Designing an antibody Fv against phosphate acetyltransferase

The target is phosphate acetyltransferase from Enterobacteriaceae, possibly a single domain of it. The site is a largely helical surface with adjoining loops.

Target sequence: MSRTIMLIPTGTSVGLTSVSLGVIRAMERKGVRLSVFKPIAQPRSGGDAPDQTTTIVRASSSTTTAAEPLKMSHVESLLSSNQKDVLMEEIIANYHANTQDAEVVLVEGLVPTRKHQFAQALNFEIAKNVER

Starting Fv: VH: EVKLDETGGGLVQPGRPMKLSCVASGFDFSEYRMNWVRQSPEKGLEWVAQISSAFSGGETYYSDSVKGRFTISRDDSKSSVYLQMNNLRVEDMGIYYCTGIFAYYDYWGQGTSVTVSS VL: DVVMTQTPLSLPVSLGDQASISCRSSQSLDVGYYYNYFRWYLQKPGQSPKVLIYKVSNLYSGVPDRFSGSGSGTDFTLKISRVEAEDLGVYFCSQDINRTPTFGGGTKLEIK

Co-folded model of the target and the binder:
Amino acid sequence: MSRTIMLIPTGTSVGLTSVSLGVIRAMERKGVRLSVFKPIAQPRSGGDAPDQTTTIVRASSSTTTAAEPLKMSHVESLLSSNQKDVLMEEIIANYHANTQDAEVVLVEGLVPTRKHQFAQALNFEIAKNVER
Amino acid sequence: EVKLDETGGGLVQPGRPMKLSCVASGFDFSEYRMNWVRQSPEKGLEWVAQISSAFSGGETYYSDSVKGRFTISRDDSKSSVYLQMNNLRVEDMGIYYCTGIFAYYDYWGQGTSVTVSS
Amino acid sequence: DVVMTQTPLSLPVSLGDQASISCRSSQSLDVGYYYNYFRWYLQKPGQSPKVLIYKVSNLYSGVPDRFSGSGSGTDFTLKISRVEAEDLGVYFCSQDINRTPTFGGGTKLEIK
């Protein structure tokens, strides 16, 4: 029904927000019903501040939707208690709950950082599961 | 299509053991945590045990009512989860379901009946 | 343990009626306002439970839009706008915020 595109960064300096916004604008110009899905908030200020891509999309577009990402503190709690399976269940439930009406879903992958080295493995698992 | 098929139930005397099996198909079994949930008229639906995915280390969790008597295990090569029930009590009788979340949908097997009676 | 309390225990209806079922948890289910762990199930006679609603208000695929869920904190509601014969059975709420799921006692939806 919908098509999913996932942007997967390979490092911290790849400009993911700019690439995401570029793709979003291209799709909007074609009149595509687009939803943006950032699985986990990664604010520049750290902590549980709002996610940059999500905030920009909500502020600058009336037609493109953006789901609320999971807070990093919640994600870190699940990971520290060895609950990766539960974390994946939450991410995929949020994906389906927030993208049912879209023609295209843009998934913005997680930026791997020194503090959040888990991002690459998690991006791979997310990509596998959103194709289903 | 996802399927969960429980087997191994039946009539057992108090104090005796029984082993339940659940064979899964239609998904990548090794990625997901699995549960046993039982149902009786007296207690309704009651969670019994959980085993985490290999992705999460295969850890096991038990309700207090079964700790020390029941053991959950999995064999990912056979897409199967098991419940070894030792020293069964009358309070353990009911329908036992194999359950799990596969992607975003909760799946339940059809259940296998366990009757504990002298 | 989180205790889930459903009301009513039995709900007799006529076909076409509106139905409303309440579930209350002994502690808040708010995990950063996500409620990922709250679900409603329907168990039809002779069948295992089947999920209807996840994350409080989201219909699973194939569930008719006459079903709706709402609530937050400790109080949750399932509504059926027009009951049909296939809706009869026992409804359960469930949570698993601490990995160990608990279930409501059930509400039997039946014909008057």

All structures and binding effects here are computed, with a model scoring each interface, and none is measured. Antibody residues are marked HC (heavy chain) or LC (light chain), and unmarked residues are the target's. Numbering is sequential along each chain. Each variant is built on and compared with the baseline, the best design so far.

1. What does HC R33->Y / LC L59->T do? HC R33 lies against D85 and forms a salt bridge with E89, while LC L59 only grazes Q100. The variant is far inferior by the score and is discarded. The model cannot place it reliably. Removing a positive charge from an acidic patch is the likelier cause, though the replacements are not separated.

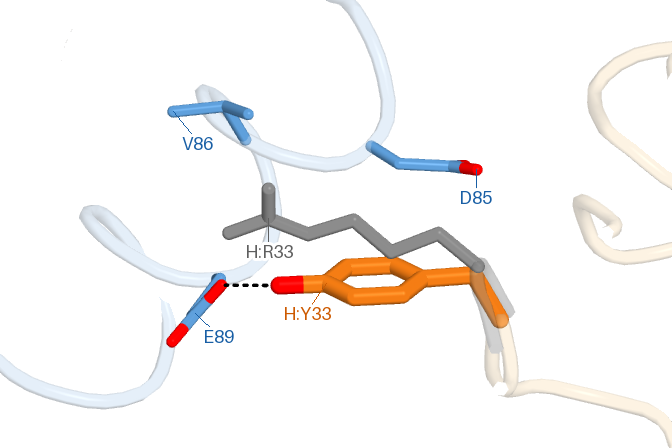
HC R33->Y beside target D85, V86 and E89, with the old side chain gray, the new one orange and target residues blue. In every panel, a dashed line is a polar contact in that particular model; only those that persist from model to model count as bonds in the text.

2. How does HC Y104->H / LC T100->S fare? HC Y104 in CDR-H3 rests on H96, and LC T100 has no consistent contact. Binding is predicted to weaken greatly, so the baseline stays. No dependable pose emerges. The smaller, more polar histidine may cover the target less well than tyrosine.

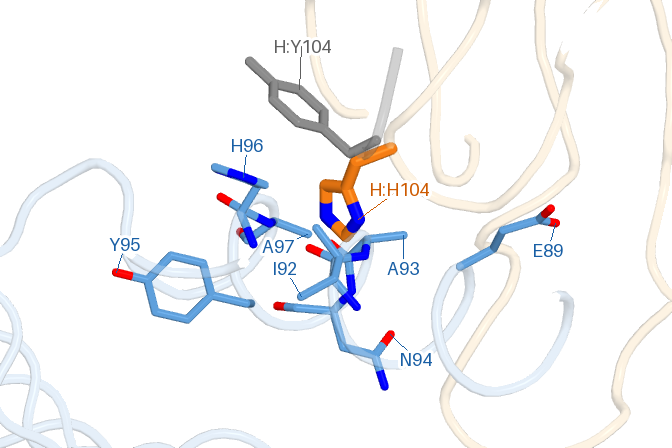
HC Y104->H overlaid on the earlier pose, near target A93, N94 and H96.

3. What follows from HC A54->F / LC G32->S? Neither original residue, in CDR-H2 and CDR-L1 respectively, holds a steady contact. The variant is superior by the score and becomes the baseline. HC F54 just brushes N129, LC S32 makes no lasting contact, and HC F55 and LC R99 let go of K84 and Q83 respectively. These contacts do not explain the gain, and neither replacement can be credited alone.

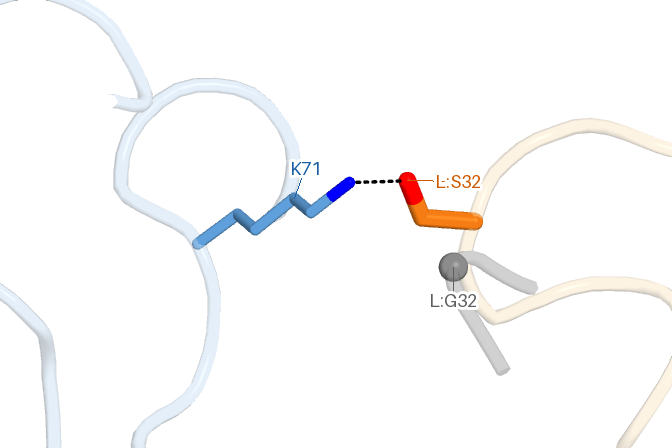
LC G32->S near target K71.

4. What about HC F54->V / LC Y33->K? HC F54 skims N129, while LC Y33 now lies against L70, K71 and H74 and hydrogen-bonds to the K71 backbone. The pair is predicted to weaken binding and is dropped. The valine has no steady partner, and the lysine sits near the like-charged K71. Trading aromatic packing for repulsion probably contributes.

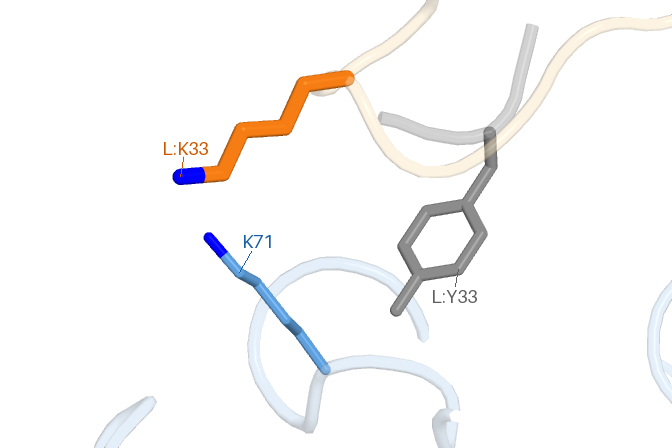
LC Y33->K near target K71, with the old binder overlaid on the new pose.

5. What happens with HC Y105->L? This CDR-H3 tyrosine has no stable contact with the target. By the score the variant is far inferior, and the tyrosine stays. Leucine makes no contact either, but packing shifts elsewhere, with HC R33 coming off D85. The ring may support the loop's shape, although the contacts leave so large a loss unexplained.

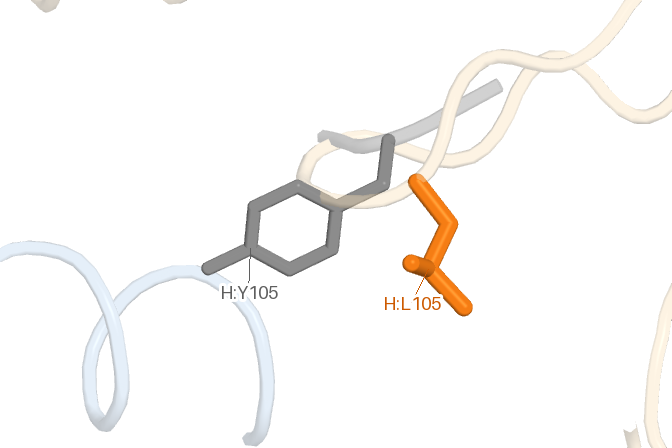
HC Y105->L with the old binder overlaid on the new pose and no target residue close enough to draw.

6. Where does HC F54->E / LC R99->H lead? HC F54 lightly touches N129, and LC R99 in CDR-L3 forms a salt bridge with D85 and a hydrogen bond to the N82 backbone. A large weakening of binding is predicted, leaving the baseline unchanged. The pose becomes uncertain. Histidine is shorter than arginine and mostly neutral, so it probably cannot keep the bridge, and the added glutamate may also suit this acidic site poorly.

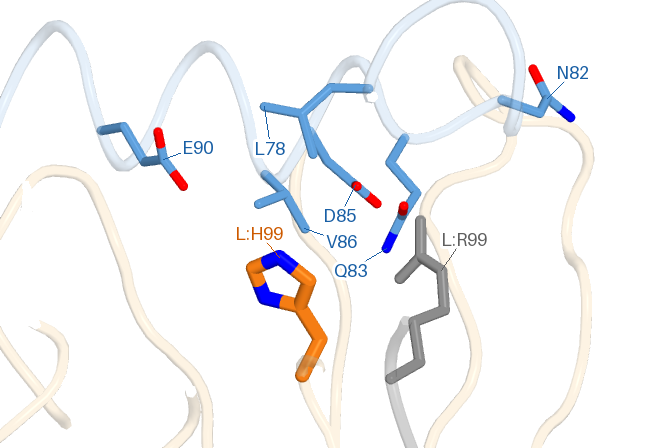
LC R99->H near target N82, Q83, D85 and V86.

7. What is the effect of HC S52->Q / HC Y104->M? HC S52 sits at the fringe of D85, and HC Y104 currently leans on E90. The variant is inferior by the score and is set aside. Glutamine hydrogen-bonds to D85 and methionine meets A93 and H96, but the pose shifts and LC Y37 loses its hydrogen bond to E90. The new contacts apparently do not repay the disturbance.

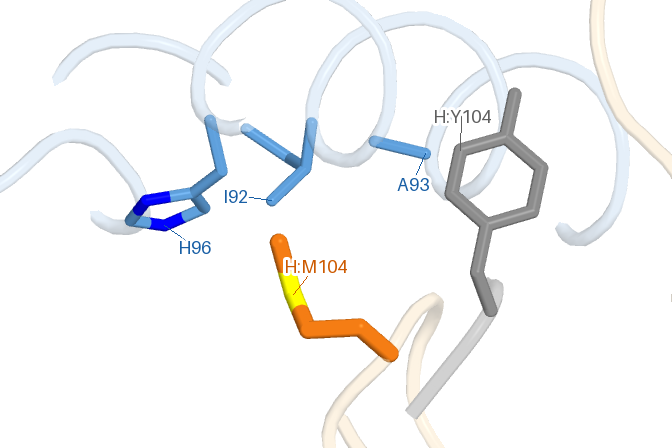
HC Y104->M near target I92, A93 and H96, with the old binder overlaid on the new pose.

8. How does CDR-H3 respond to HC A103->L / HC Y104->G? HC A103 nestles against E89 and hydrogen-bonds to it through its own backbone, while HC Y104 touches E90. These replacements are predicted to weaken binding and are not kept. In a shifted pose, leucine reaches A93 instead of E89 and glycine has no steady contact. Added bulk at one position and a missing ring at the next may both unseat the loop.

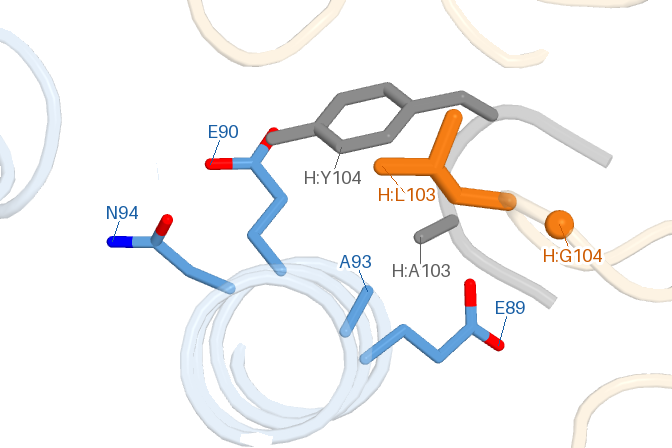
HC A103->L / HC Y104->G near target E89, E90, A93 and N94.

9. What comes of HC F102->L? The phenylalanine spans E89 and I92. Leucine is inferior by the score, so the baseline holds. It keeps the E89 contact but misses I92, and LC Y33 slips off H74. The larger ring seems necessary to reach the hydrophobic I92.

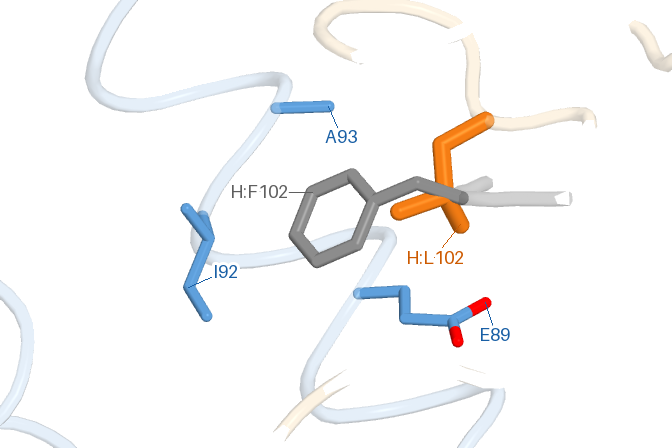
HC F102->L near target E89, I92 and A93.

10. What does HC E31->I change? In the baseline, this CDR-H1 glutamate forms a salt bridge with R132. The replacement is predicted to strengthen binding and is carried forward. Isoleucine packs against R132, which also gains a hydrogen bond from HC S30 and contact with HC F54, although LC Y33 leaves H74. Arginine has a long nonpolar stem, and surrounding it may be worth more than one exposed charge pair.

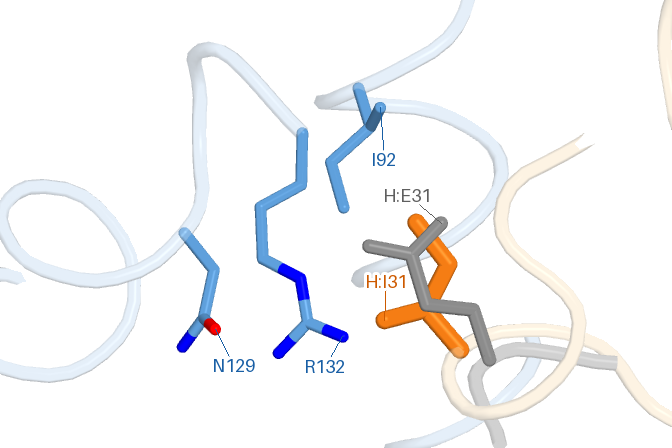
HC E31->I near target I92, N129 and R132.

11. How does HC F55->Y compare? The phenylalanine sits among D85, M88, I92 and N129. The variant is inferior by the score and is not adopted. Tyrosine hydrogen-bonds to E125 and N129 but leaves I92, and HC D28, HC S30 and HC I31 all lose their hold on R132. Satisfying the hydroxyl may pull the ring from its hydrophobic seat and disturb the neighboring loop.

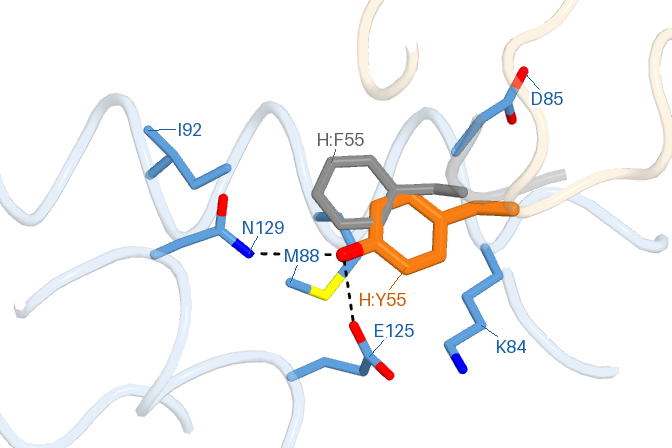
HC F55->Y among target K84, D85, M88, I92, E125 and N129.

12. What results from HC S52->V? The serine makes only marginal contact with D85. Binding is predicted to weaken sharply, and serine is retained. The model finds no reliable arrangement. A branched, nonpolar side chain may fit badly beside the carboxylate, where the flexible, polar glutamine of variant 7 can at least form a hydrogen bond.

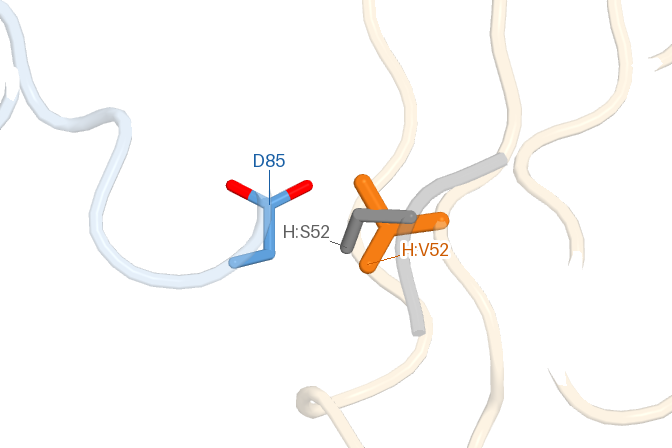
HC S52->V beside target D85.

13. And HC S53->L / HC Y104->F? HC S53 is just within reach of D85, while HC Y104 now covers A93 and N94 and hydrogen-bonds to N94. This variant is far inferior by the score and is abandoned. Its placement is unresolved. Phenylalanine lacks the hydrogen-bonding hydroxyl and leucine may crowd D85, so either could be responsible.

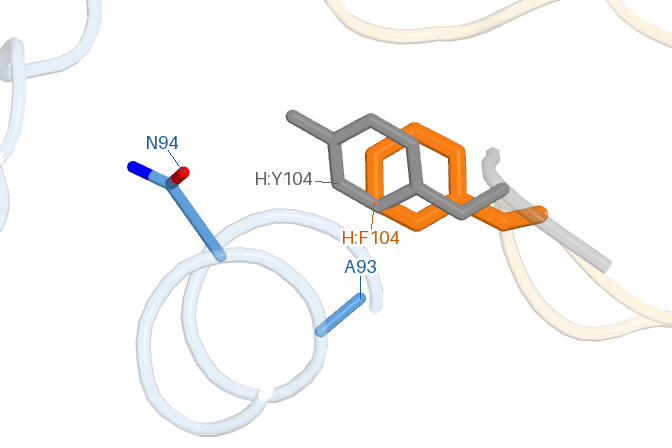
HC Y104->F near target A93 and N94.

14. What does HC S30->E / LC V56->A bring? HC S30 hydrogen-bonds to R132, and LC V56 has no regular contact. The pair is predicted to strengthen binding and becomes the baseline. Glutamate lies along R132 and forms a salt bridge with it, while the alanine stays out of contact. Elsewhere, HC A103 and HC Y104 settle on E90, LC S32 hydrogen-bonds to H74, and LC Y35 leaves L70. The charge pair is a plausible cause but is not tested alone.

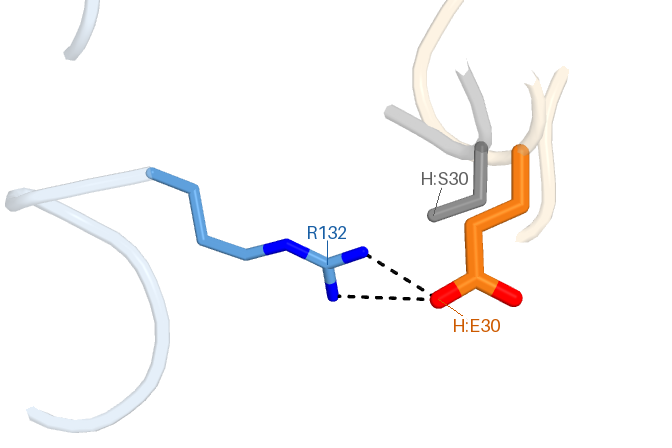
HC S30->E beside target R132.

15. How does HC R33->M / HC F55->G turn out? HC R33 lies across D85, V86 and E89, with a salt bridge to E89, and HC F55 contacts D85, M88, I92 and N129. The score rates it far inferior, so both originals stay. No trustworthy pose is found, probably because a charge pair and a broad packing surface vanish together.

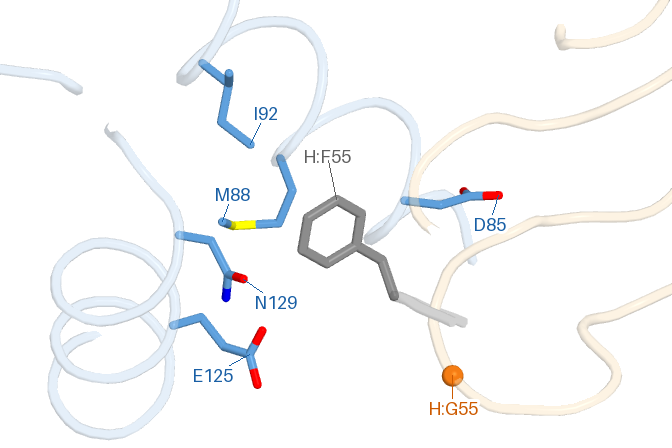
HC F55->G overlaid on the earlier pose, near target D85, M88, I92 and N129.

16. What happens with LC Y33->H / LC Y37->L? LC Y33 covers L70, K71 and H74 and hydrogen-bonds to the K71 backbone, while LC Y37 hydrogen-bonds to E90. The pair is predicted to weaken binding greatly and is rejected. Histidine only grazes H74 and E90, leucine has no steady contact, and HC Y104 and LC S32 lose hydrogen bonds too. The tyrosines probably brace this side of the interface.

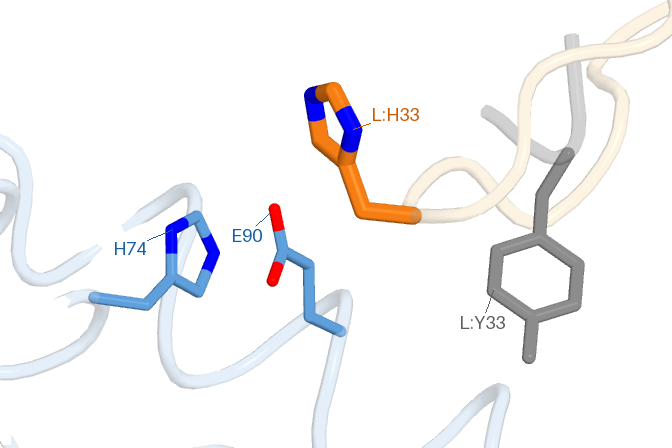
LC Y33->H near target H74 and E90, with the old binder overlaid on the new pose.

The best design is variant 14, which carries HC S30->E / HC E31->I / HC A54->F / LC G32->S / LC V56->A. It is far superior to the start by the score, and its interface is modelled with confidence.

Final Fv: VH: EVKLDETGGGLVQPGRPMKLSCVASGFDFEIYRMNWVRQSPEKGLEWVAQISSFFSGGETYYSDSVKGRFTISRDDSKSSVYLQMNNLRVEDMGIYYCTGIFAYYDYWGQGTSVTVSS VL: DVVMTQTPLSLPVSLGDQASISCRSSQSLDVSYYYNYFRWYLQKPGQSPKVLIYKASNLYSGVPDRFSGSGSGTDFTLKISRVEAEDLGVYFCSQDINRTPTFGGGTKLEIK

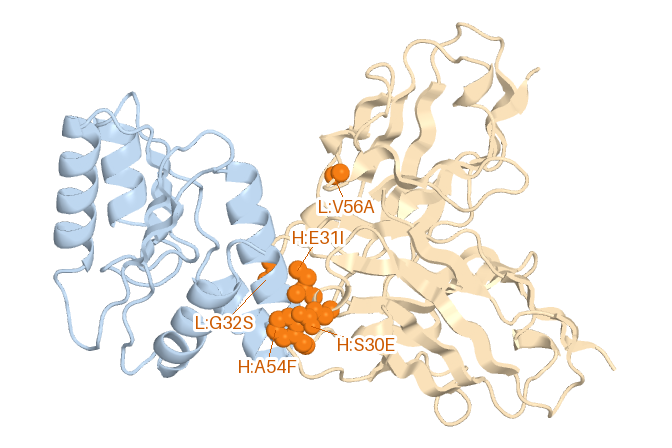
The final complex, with the target pale blue, the binder pale orange and side chains that differ from the start as orange spheres.

What does this target want from a binder? The predictions favor arginines at HC 33 and LC 99, facing the acidic E89 and D85. They favor phenylalanines at HC 55 and HC 102, covering M88 and I92, and tyrosines that can hydrogen-bond at HC 104, LC 33 and LC 37, facing N94, the K71 backbone and E90. Around R132 they favor a mixture, with acids at HC 28 and HC 30 and nonpolar packing from HC 31 and HC 54. Several of these preferences rest on paired replacements and are correspondingly tentative.

The predictions argue against removing either arginine, adding bulk at HC 52, HC 53 or HC 103, placing a positive charge beside K71, or adding a hydroxyl at HC 55. They also favor keeping HC Y105, which matters to the score despite having no steady contact with the target.